Designing an antibody against a Spiroplasma PTS EIIB protein

Let's begin with a tyrosine. It sits on a helix of our target, a PTS EIIB type-3 domain-containing protein from Spiroplasma, and both chains of our starting antibody Fv gather around its ring. A glutamate lies next to it, and a lysine about one turn along.

Here is the target: MKKICLVCSAGISTKTIVEKINNVLVQDNKEWKFEAVTVNNLNINDYDIVLLTPQVEYLKNKIIGMLPENKDIKVEVLPSNLYVKNDANSIIDFTANI

And here is the starting antibody: VH: EVQLVESGGGLIQPGGSLRLSCAASGLTISDNFMSWVRQAPGKGLEWVSVIMRSGIAEYADSVKGRFTISRDNSKNTLYLQMNSLRAEDTAVYYCARLGEGLDSWGQGTLVTVSS VL: DIQMTQSPSSLSASVGDRVTITCQASQDIQINLNWYQQKPGKAPKLLIYDATKLQTGVPSRFSGSGSGTDFTFTISSLQPEDIATYYCQQDLVIPFTFGQGTRLEIK

Folding the sequences together gives this model.
């Protein structure tokens, strides 16, 4: 089971898009799970992929600096056009190409 | 050397509009997180807005719906459109780069909102 | 919003003194705390980022420490040119918030 977090700012709800994504993943029998995480509650060791929403892009370098040396954790910013589109399949496709 | 130069400040009546400009040299506006910070006379610093490299913007609650941060990449210039101005918007407005902290600042431009 | 509270609001010290300013965040901000110096009539200047890291060109008499909610800024030996107002600021969570400032004067 690959675990992916979608990191957002406090006060922004990404739970709805994460529910849509996970519903698609289950229907497609893909062994992935997305979780919505606020930046102040992020524990990066829990995930294989950390996706930052554009609103928290400014934290990317700090998060990369906290990565454990013995794990291959990917940190990427979700492109703003995909964030605005708010489409589960587009986000899954982006994530698959990391 | 990074230089940020604000302009467009002045005296305006409440309810009025004003656009501030920040011309940059030594950095590319679109490659950076750019911010506006203000300081009322004799008061502390207040963060106003940031524009991400993607173009996504965020605002302090006190200015949401009234202020718009934007940029013109061909002119390497950051803007702050201020509408529905109030007396409490009176401040020196700084543009700054958000790097490791706000690591480059302009010298500021004064906005006075008064009848 | 995360509130930042500085102490003291003002202080006077002699050249050569060790000066300490504290900053408390209302929520855990990890190490995401910056310190700025502002001299009268000038823009602020970043001195310290990520709680402890000295910005390029900043004299080594300036230092920062702390994590979580409690942070300290220190000038090891006060110089005449250090007269300024000092601000802490968190940059973990938007809106980025500043402390109210600490005005430092020479006795």
């Amino acid at each position: 089971m690959k675990k992916i977090c979608l990191v957002c700012s406090a006060g922004i709800s990404t739970k709805t898009i994460v529910e849509k994504i996970n519903n698609v993943l289950v229907q497609d029998n893909k062994e992935w799970k997305f979780e919505a995480v606020t930046v102040n509650n992020l524990n990066i060791n829990d995930y294989d992929i950390v996706l930052l929403t554009p609103q928290v892009e400014y934290l990317k370098n700090k998060i990369i600096g906290m990565l454990p040396e013995n794990k291959d954790i990917k940190v990427e910013v979700l492109p703003s056009n995909l964030y605005v589109k708010n489409d589960a399949n587009s986000i899954i496709d982006f994530t698959a190409n990391i | 050397e990074v230089q940020l130069v604000e302009s467009g400040g002045g005296l305006i009546q409440p309810g009025g509009s004003l656009r501030l400009s920040c011309a940059a040299s030594g950095l590319t506006i679109s490659d950076n997180f750019m911010s506006w910070v203000r300081q009322a006379p004799g008061k502390g610093l207040e963060w106003v807005s940031v524009i991400m490299r993607s173009g996504i913007a965020e605002y302090a609650d006190s200015v949401k719906g009234r202020f718009t941060i934007s940029r013109d990449n061909s002119k390497n210039t950051l803007y702050l459109q201020m509408n529905s101005l109030r007396a409490e918007d009176t401040a020196v407005y700084y543009c700054a780069r958000l790097g490791e902290g706000l690591d480059s600042w302009g010298q500021g431009t004064l906005v006075t909102v008064s009848s | 919003d995360i509130q930042m509270t500085q102490s003291p609001s003002s202080l006077s010290a002699s050249v050569g003194d060790r000066v300490t300013i504290t900053c408390q965040a209302s929520q855990d901000i990890q190490i995401n705390l910056n310190w700025y110096q502002q001299k009268p009539g000038k823009a602020p200047k970043l001195l310290i980022y990520d709680a402890t890291k000295l910005q390029t060109g900043v004299p080594s008499r300036f230092s920062g420490s702390g994590s979580g909610t409690d942070f300290t800024f220190t000038i090891s030996s006060l110089q005449p040119e250090d007269i300024a107002t000092y601000y802490c600021q968190q940059d973990l969570v938007i809106p980025f918030t500043f402390g109210q400032g600490t005005r430092l004067e020479i006795k």

Every structure and binding outcome here is a prediction, untested by experiment. HC and LC mark the antibody's heavy and light chains, and residues without either label belong to the target. Numbering runs sequentially along each chain, without an antibody numbering scheme.

Our tyrosine is Tyr58, surrounded by HC Phe33, HC Met52, HC Leu98, LC Ile94 and LC Phe96. Glu57 forms a salt bridge with HC Arg53, while Lys62 pairs with LC Asp50 and LC Asp91. Each round makes substitutions in the best design so far, which we call the parent.

1. We start with LC p.Asn32Leu in CDR-L1, which is predicted to boost binding. The asparagine hydrogen-bonds to Lys62, whereas the leucine rests against it. Lysine has a long hydrocarbon stem beneath its charge, so a nonpolar neighbour may suit it. Lys62 also changes partners, leaving its salt bridge with LC Asp91, settling against LC Asp50, and gaining a salt bridge and a backbone hydrogen bond with HC Glu100. We carry the leucine forward.

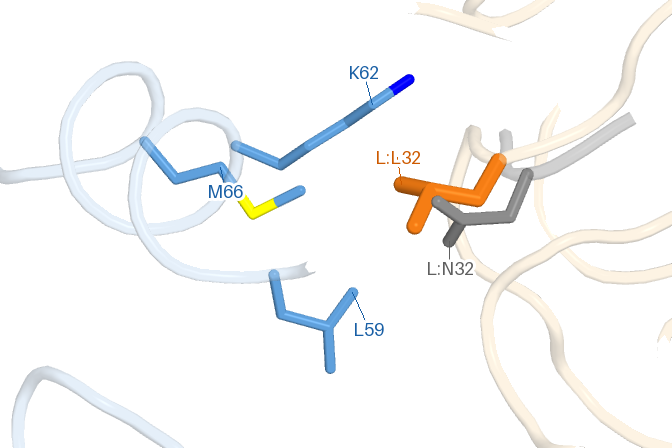
LC p.Asn32Leu, with the old side chain in gray, the new one in orange, and target Leu59, Lys62 and Met66 in blue. Dashes in these pictures mark polar contacts in a single prediction; the description keeps to bonds found in a majority of the models.

2. HC p.Ile56Leu, in CDR-H2, leaves predicted binding about the same. The isoleucine lies against Pro54, Gln55 and Ser80, and the leucine loses only Ser80. Similar nonpolar bulk seems to serve equally well, wherever it branches. The parent stays.

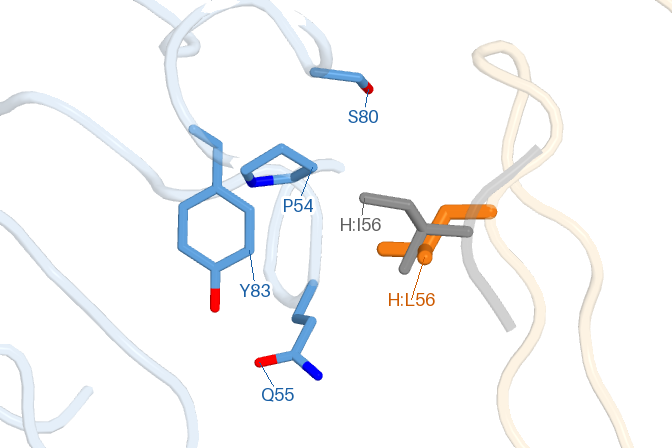
HC p.Ile56Leu beside target Pro54, Gln55, Ser80 and Tyr83.

3. In the same loop, HC p.Ser54Thr makes no real difference to predicted binding. Serine and threonine both just graze Pro54, Glu57 and Ser80, so the extra methyl group apparently finds little to do. We keep the serine.

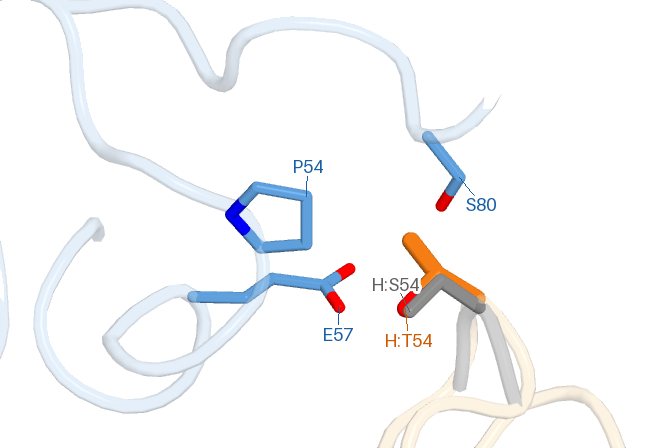
HC p.Ser54Thr near target Pro54, Glu57 and Ser80.

4. Together, HC p.Arg53Lys in CDR-H2 and LC p.Ile94Arg in CDR-L3 are predicted to diminish binding sharply. In the parent, HC Arg53 pairs with Glu57 and LC Ile94 leans on Tyr58. The variant cannot be placed reliably on the target, so we have no new contacts to read. A charge replacing part of the tyrosine's nonpolar surroundings could be costly, but this round cannot separate the substitutions. Neither is kept.

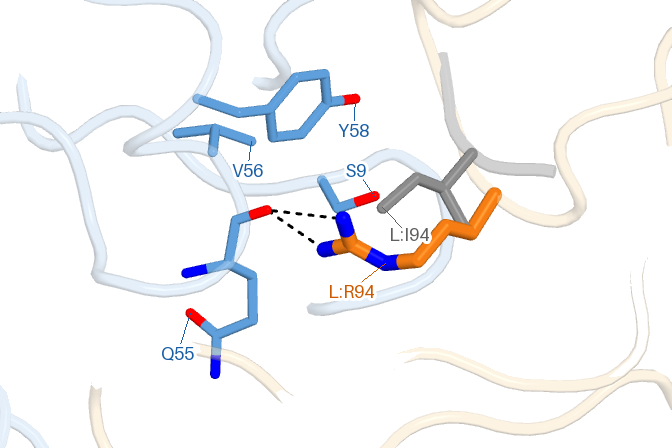
LC p.Ile94Arg with target Ser9, Gln55, Val56 and Tyr58.

5. Next come LC p.Asp50Asn in CDR-L2 with LC p.Asp91Ser and LC p.Ile94Leu in CDR-L3, a combination predicted to diminish binding. LC Asn50 lacks the aspartate's salt bridge and hardly reaches Lys62, and the HC Glu100 bridge goes too. LC Ser91 hydrogen-bonds to Lys62, where its predecessor only brushes Tyr58 and Leu59. LC Leu94 maintains the Tyr58 contact, and LC Leu92 picks up Val39. Perhaps a neutral hydrogen bond is poor compensation for the lysine's charged partners. The parent stands.

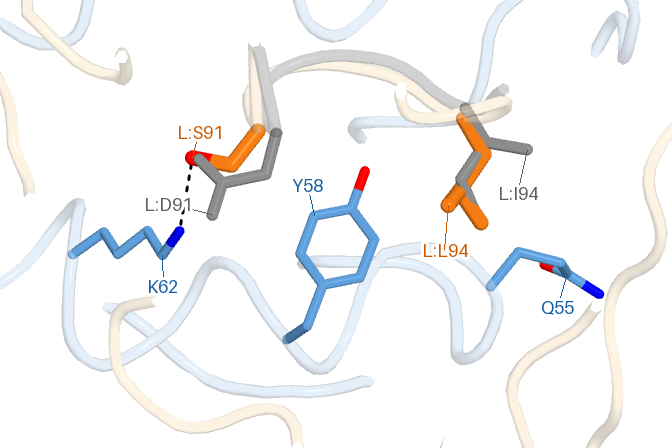
LC p.Asp91Ser and LC p.Ile94Leu with target Gln55, Tyr58 and Lys62.

6. With LC p.Gln30Asn in CDR-L1, predicted binding holds steady. The glutamine skims Leu42 and Met66, and the shorter asparagine skims only Met66. Such marginal contact probably leaves little to lose, and we retain the glutamine.

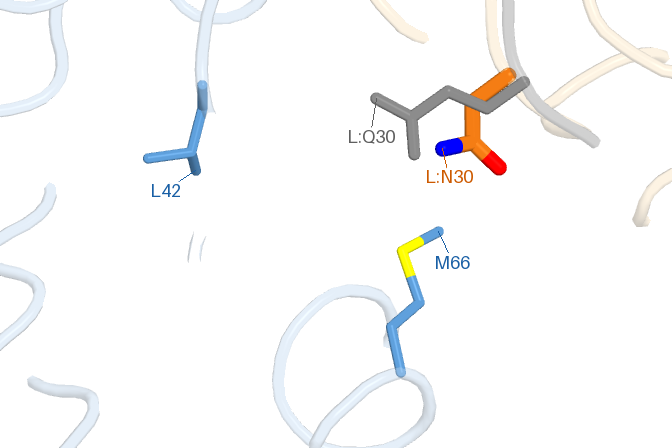
LC p.Gln30Asn near target Leu42 and Met66.

7. Pairing LC p.Asp50Asn with LC p.Ile94Arg is predicted to diminish binding. LC Asn50 stays against Lys62, with a hydrogen bond replacing the salt bridge, and the lysine swaps its HC Glu100 bridge for one with LC Asp91. LC Arg94 gives up Tyr58 to lie along Gln55, hydrogen-bonding to that residue's backbone and to Ser9, while HC Glu58 loses its packing against Gln55. The new polar contacts apparently fail to repay these losses, though either substitution could be responsible. We drop both.

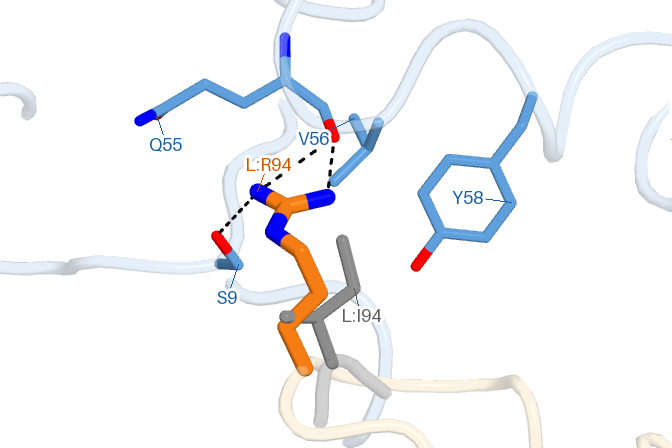
LC p.Ile94Arg among target Ser9, Gln55, Val56 and Tyr58.

8. Now take HC p.Glu100Tyr in CDR-H3 and LC p.Phe96Val in CDR-L3, which together are predicted to diminish binding greatly. The parent's glutamate holds Lys62, and its phenylalanine sits against Tyr58. No trustworthy arrangement emerges for the variant, so we can only suspect the lost charge, the lost ring beside Tyr58, or both. The parent is unchanged.

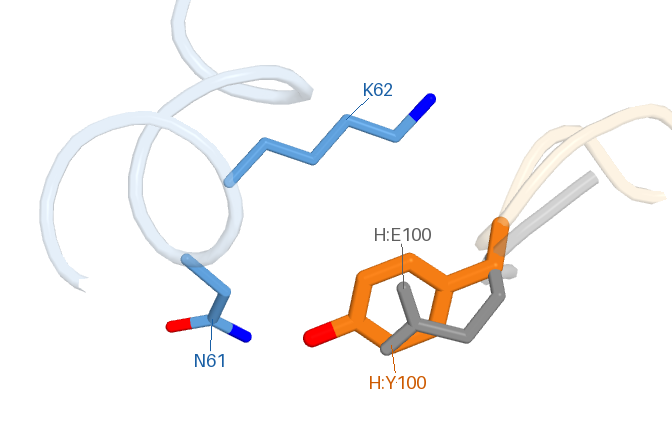
HC p.Glu100Tyr with target Asn61 and Lys62.

9. Combining HC p.Phe33His in CDR-H1 with HC p.Ile56Tyr in CDR-H2 is predicted to boost binding. The histidine preserves the phenylalanine's contacts with Glu57 and Tyr58. The tyrosine still covers Pro54 and Gln55 but reaches Tyr83 in place of Ser80. Elsewhere, HC Ser54 gains a backbone hydrogen bond with Glu57 and LC Leu92 meets Val39, while packing loosens between Gln55 and both HC Met52 and HC Glu58, and between Lys62 and LC Asp50. A broad ring plausibly suits a patch of proline and tyrosine, but the credit belongs to the pair. This is our new parent.

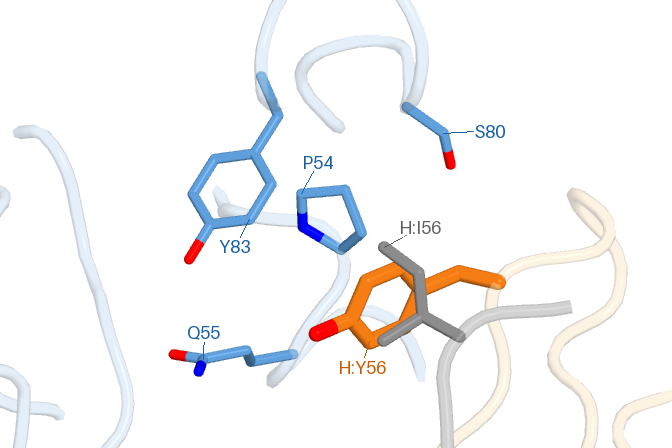
HC p.Ile56Tyr beside target Pro54, Gln55, Ser80 and Tyr83.

10. HC p.Tyr56Phe, LC p.Leu32Phe and LC p.Asp50Ser leave predicted binding roughly level. HC Phe56 retains the tyrosine's contacts and adds Ser80. LC Phe32 extends beyond Lys62 to Leu59 and Met66, and LC Ile31 also meets Met66. LC Ser50, however, scarcely reaches Lys62, which loses its bridges to LC Asp50 and HC Glu100 and regains LC Asp91. Added nonpolar contact may offset weaker charge pairing. None of these substitutions goes forward.

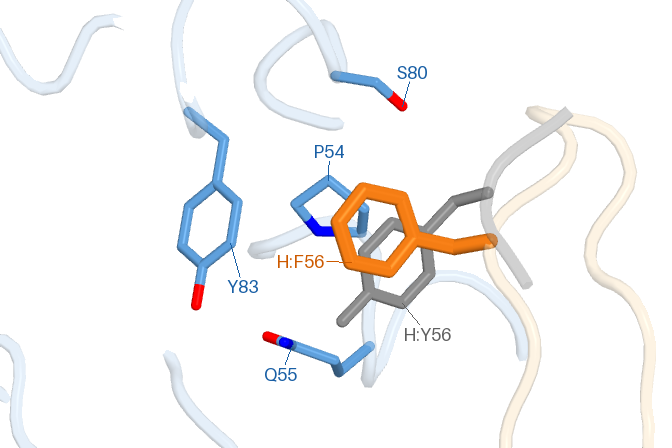
HC p.Tyr56Phe with target Pro54, Gln55, Ser80 and Tyr83.

11. This round brings HC p.Arg53Tyr, LC p.Gln30His and, in CDR-L3, LC p.Val93Trp, and the set is predicted to diminish binding. The outgoing residues all make only glancing contact in this parent, even HC Arg53 with Glu57. Now HC Tyr53 lies against Glu57, LC His30 hydrogen-bonds to the Asn40 backbone, and LC Trp93 meets Ser9 and Thr38. The HC Glu100 bridge to Lys62 is lost, but the contacts do not clearly explain the decline. We stay with the parent.

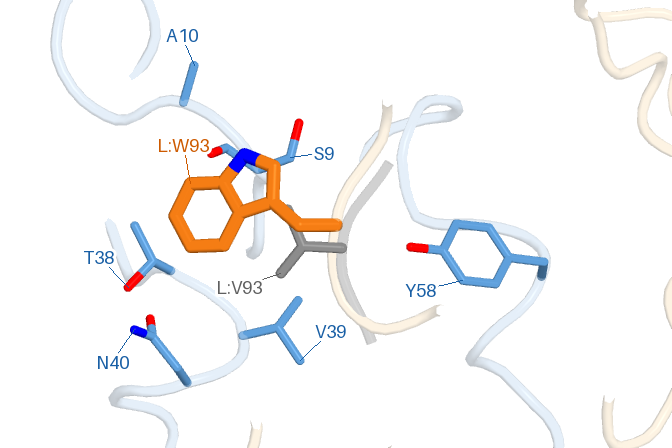
LC p.Val93Trp among target Ser9, Ala10, Thr38, Val39, Asn40 and Tyr58.

12. On its own, HC p.Met52Tyr in CDR-H2 is predicted to diminish binding severely. The methionine fits against Glu57 and Tyr58. The tyrosine keeps Tyr58, loses Glu57, and adds Pro54 and Gln55, including a hydrogen bond to the Gln55 backbone. Those contacts hardly account for so large a drop; possibly a rigid ring fits badly where a flexible chain can adapt. The methionine remains.

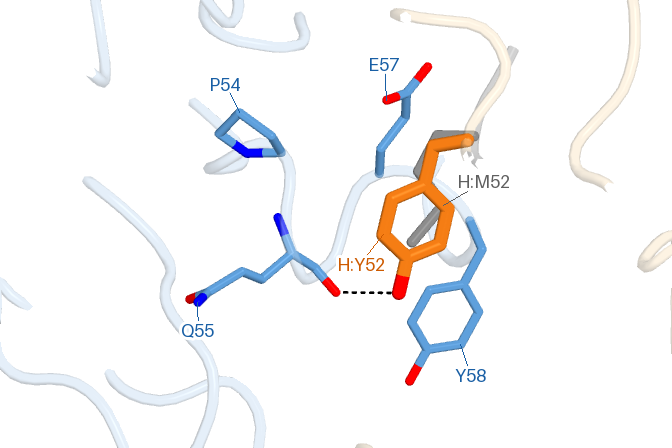
HC p.Met52Tyr beside target Pro54, Gln55, Glu57 and Tyr58.

13. After HC p.Arg53Ile and LC p.Gln30Ile, predicted binding is much as before. Like the residues they replace, the isoleucines sit at the fringe, near Glu57 and Asn40 respectively. Lys62 trades its HC Glu100 bridge for one with LC Asp91, suggesting that these acids can stand in for each other. We keep the parent.

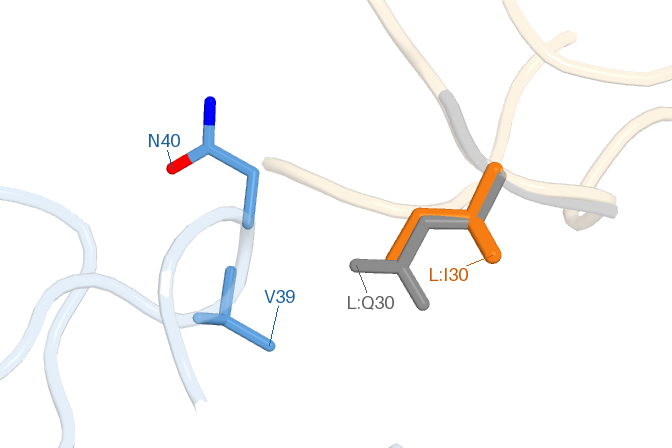
LC p.Gln30Ile near target Val39 and Asn40.

14. HC p.Arg53Lys, now alone, has no appreciable effect on predicted binding. Either side chain merely brushes Glu57. That points toward LC p.Ile94Arg as the trouble in round 4, although the parent there has a Glu57 salt bridge to lose. HC Arg53 stays.

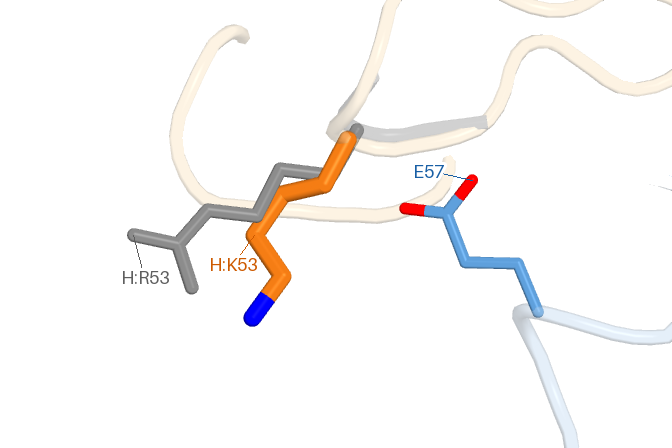
HC p.Arg53Lys beside target Glu57.

15. HC p.Leu98Tyr in CDR-H3, joined by LC p.Leu92Ile and LC p.Val93Gly in CDR-L3, is predicted to boost binding. HC Tyr98 keeps the leucine's contact with Tyr58 and adds a hydrogen bond to Lys62. LC Ile92 preserves the Val39 contact and the backbone hydrogen bond to Tyr58, and adds Asn40. LC Gly93 offers Tyr58 a backbone hydrogen bond where valine only grazes the surface, perhaps because the loop can settle closer. LC Gln30 engages Asn40 and HC Glu58 closes against Gln55 again, while the HC Glu100 salt bridge disappears. We cannot divide the credit, and all three substitutions are kept.

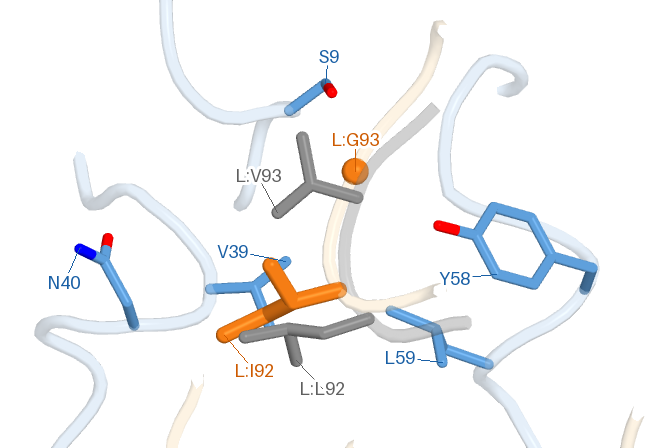
LC p.Leu92Ile and LC p.Val93Gly with target Ser9, Val39, Asn40, Tyr58 and Leu59.

That gives us the best design overall, with a confidently modelled interface and far better predicted binding than the start. It carries HC p.Phe33His, HC p.Ile56Tyr, HC p.Leu98Tyr, LC p.Asn32Leu, LC p.Leu92Ile and LC p.Val93Gly.

Here is its sequence: VH: EVQLVESGGGLIQPGGSLRLSCAASGLTISDNHMSWVRQAPGKGLEWVSVIMRSGYAEYADSVKGRFTISRDNSKNTLYLQMNSLRAEDTAVYYCARYGEGLDSWGQGTLVTVSS VL: DIQMTQSPSSLSASVGDRVTITCQASQDIQILLNWYQQKPGKAPKLLIYDATKLQTGVPSRFSGSGSGTDFTFTISSLQPEDIATYYCQQDIGIPFTFGQGTRLEIK

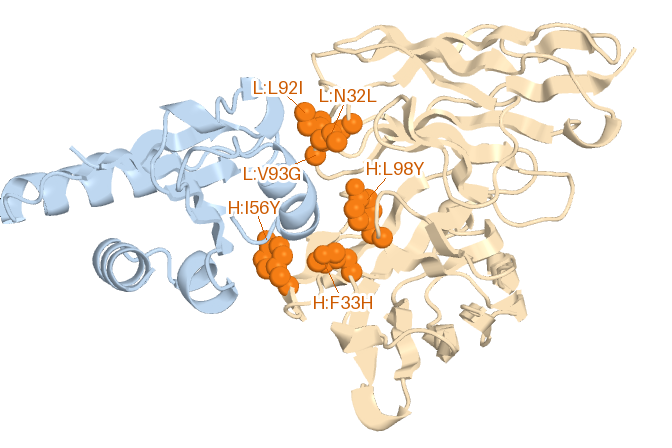
The whole final complex, with the target in pale blue, the antibody in pale orange, and side chains that differ from the start as orange spheres.

So what does this target want? The predictions favor enclosing Tyr58 with rings and nonpolar side chains, here HC His33, HC Met52, HC Tyr98, LC Ile94 and LC Phe96, while the CDR-L3 backbone, including LC Gly93, supplies hydrogen bonds. Around Lys62, they favor leucine over asparagine at LC position 32, along with acidic partners such as LC Asp50 and LC Asp91; the HC Glu100 salt bridge appears dispensable. On the flanks, the favored design lays an aromatic ring at HC position 56 across Pro54 and Tyr83, and LC Ile92 against Val39 and Asn40. Polar HC Ser54 and HC Glu58 provide hydrogen bonds to Glu57 and Gln55, respectively.

The clearest thing to avoid is tyrosine at HC position 52. With less certainty, because these substitutions come in combinations, the predictions also disfavor arginine at LC position 94, shrinking LC Phe96 while replacing HC Glu100, and leaving Lys62 without an acid. Extra contacts alone are a poor guide: bulky residues around the rim can touch more of this target and still be predicted to diminish binding.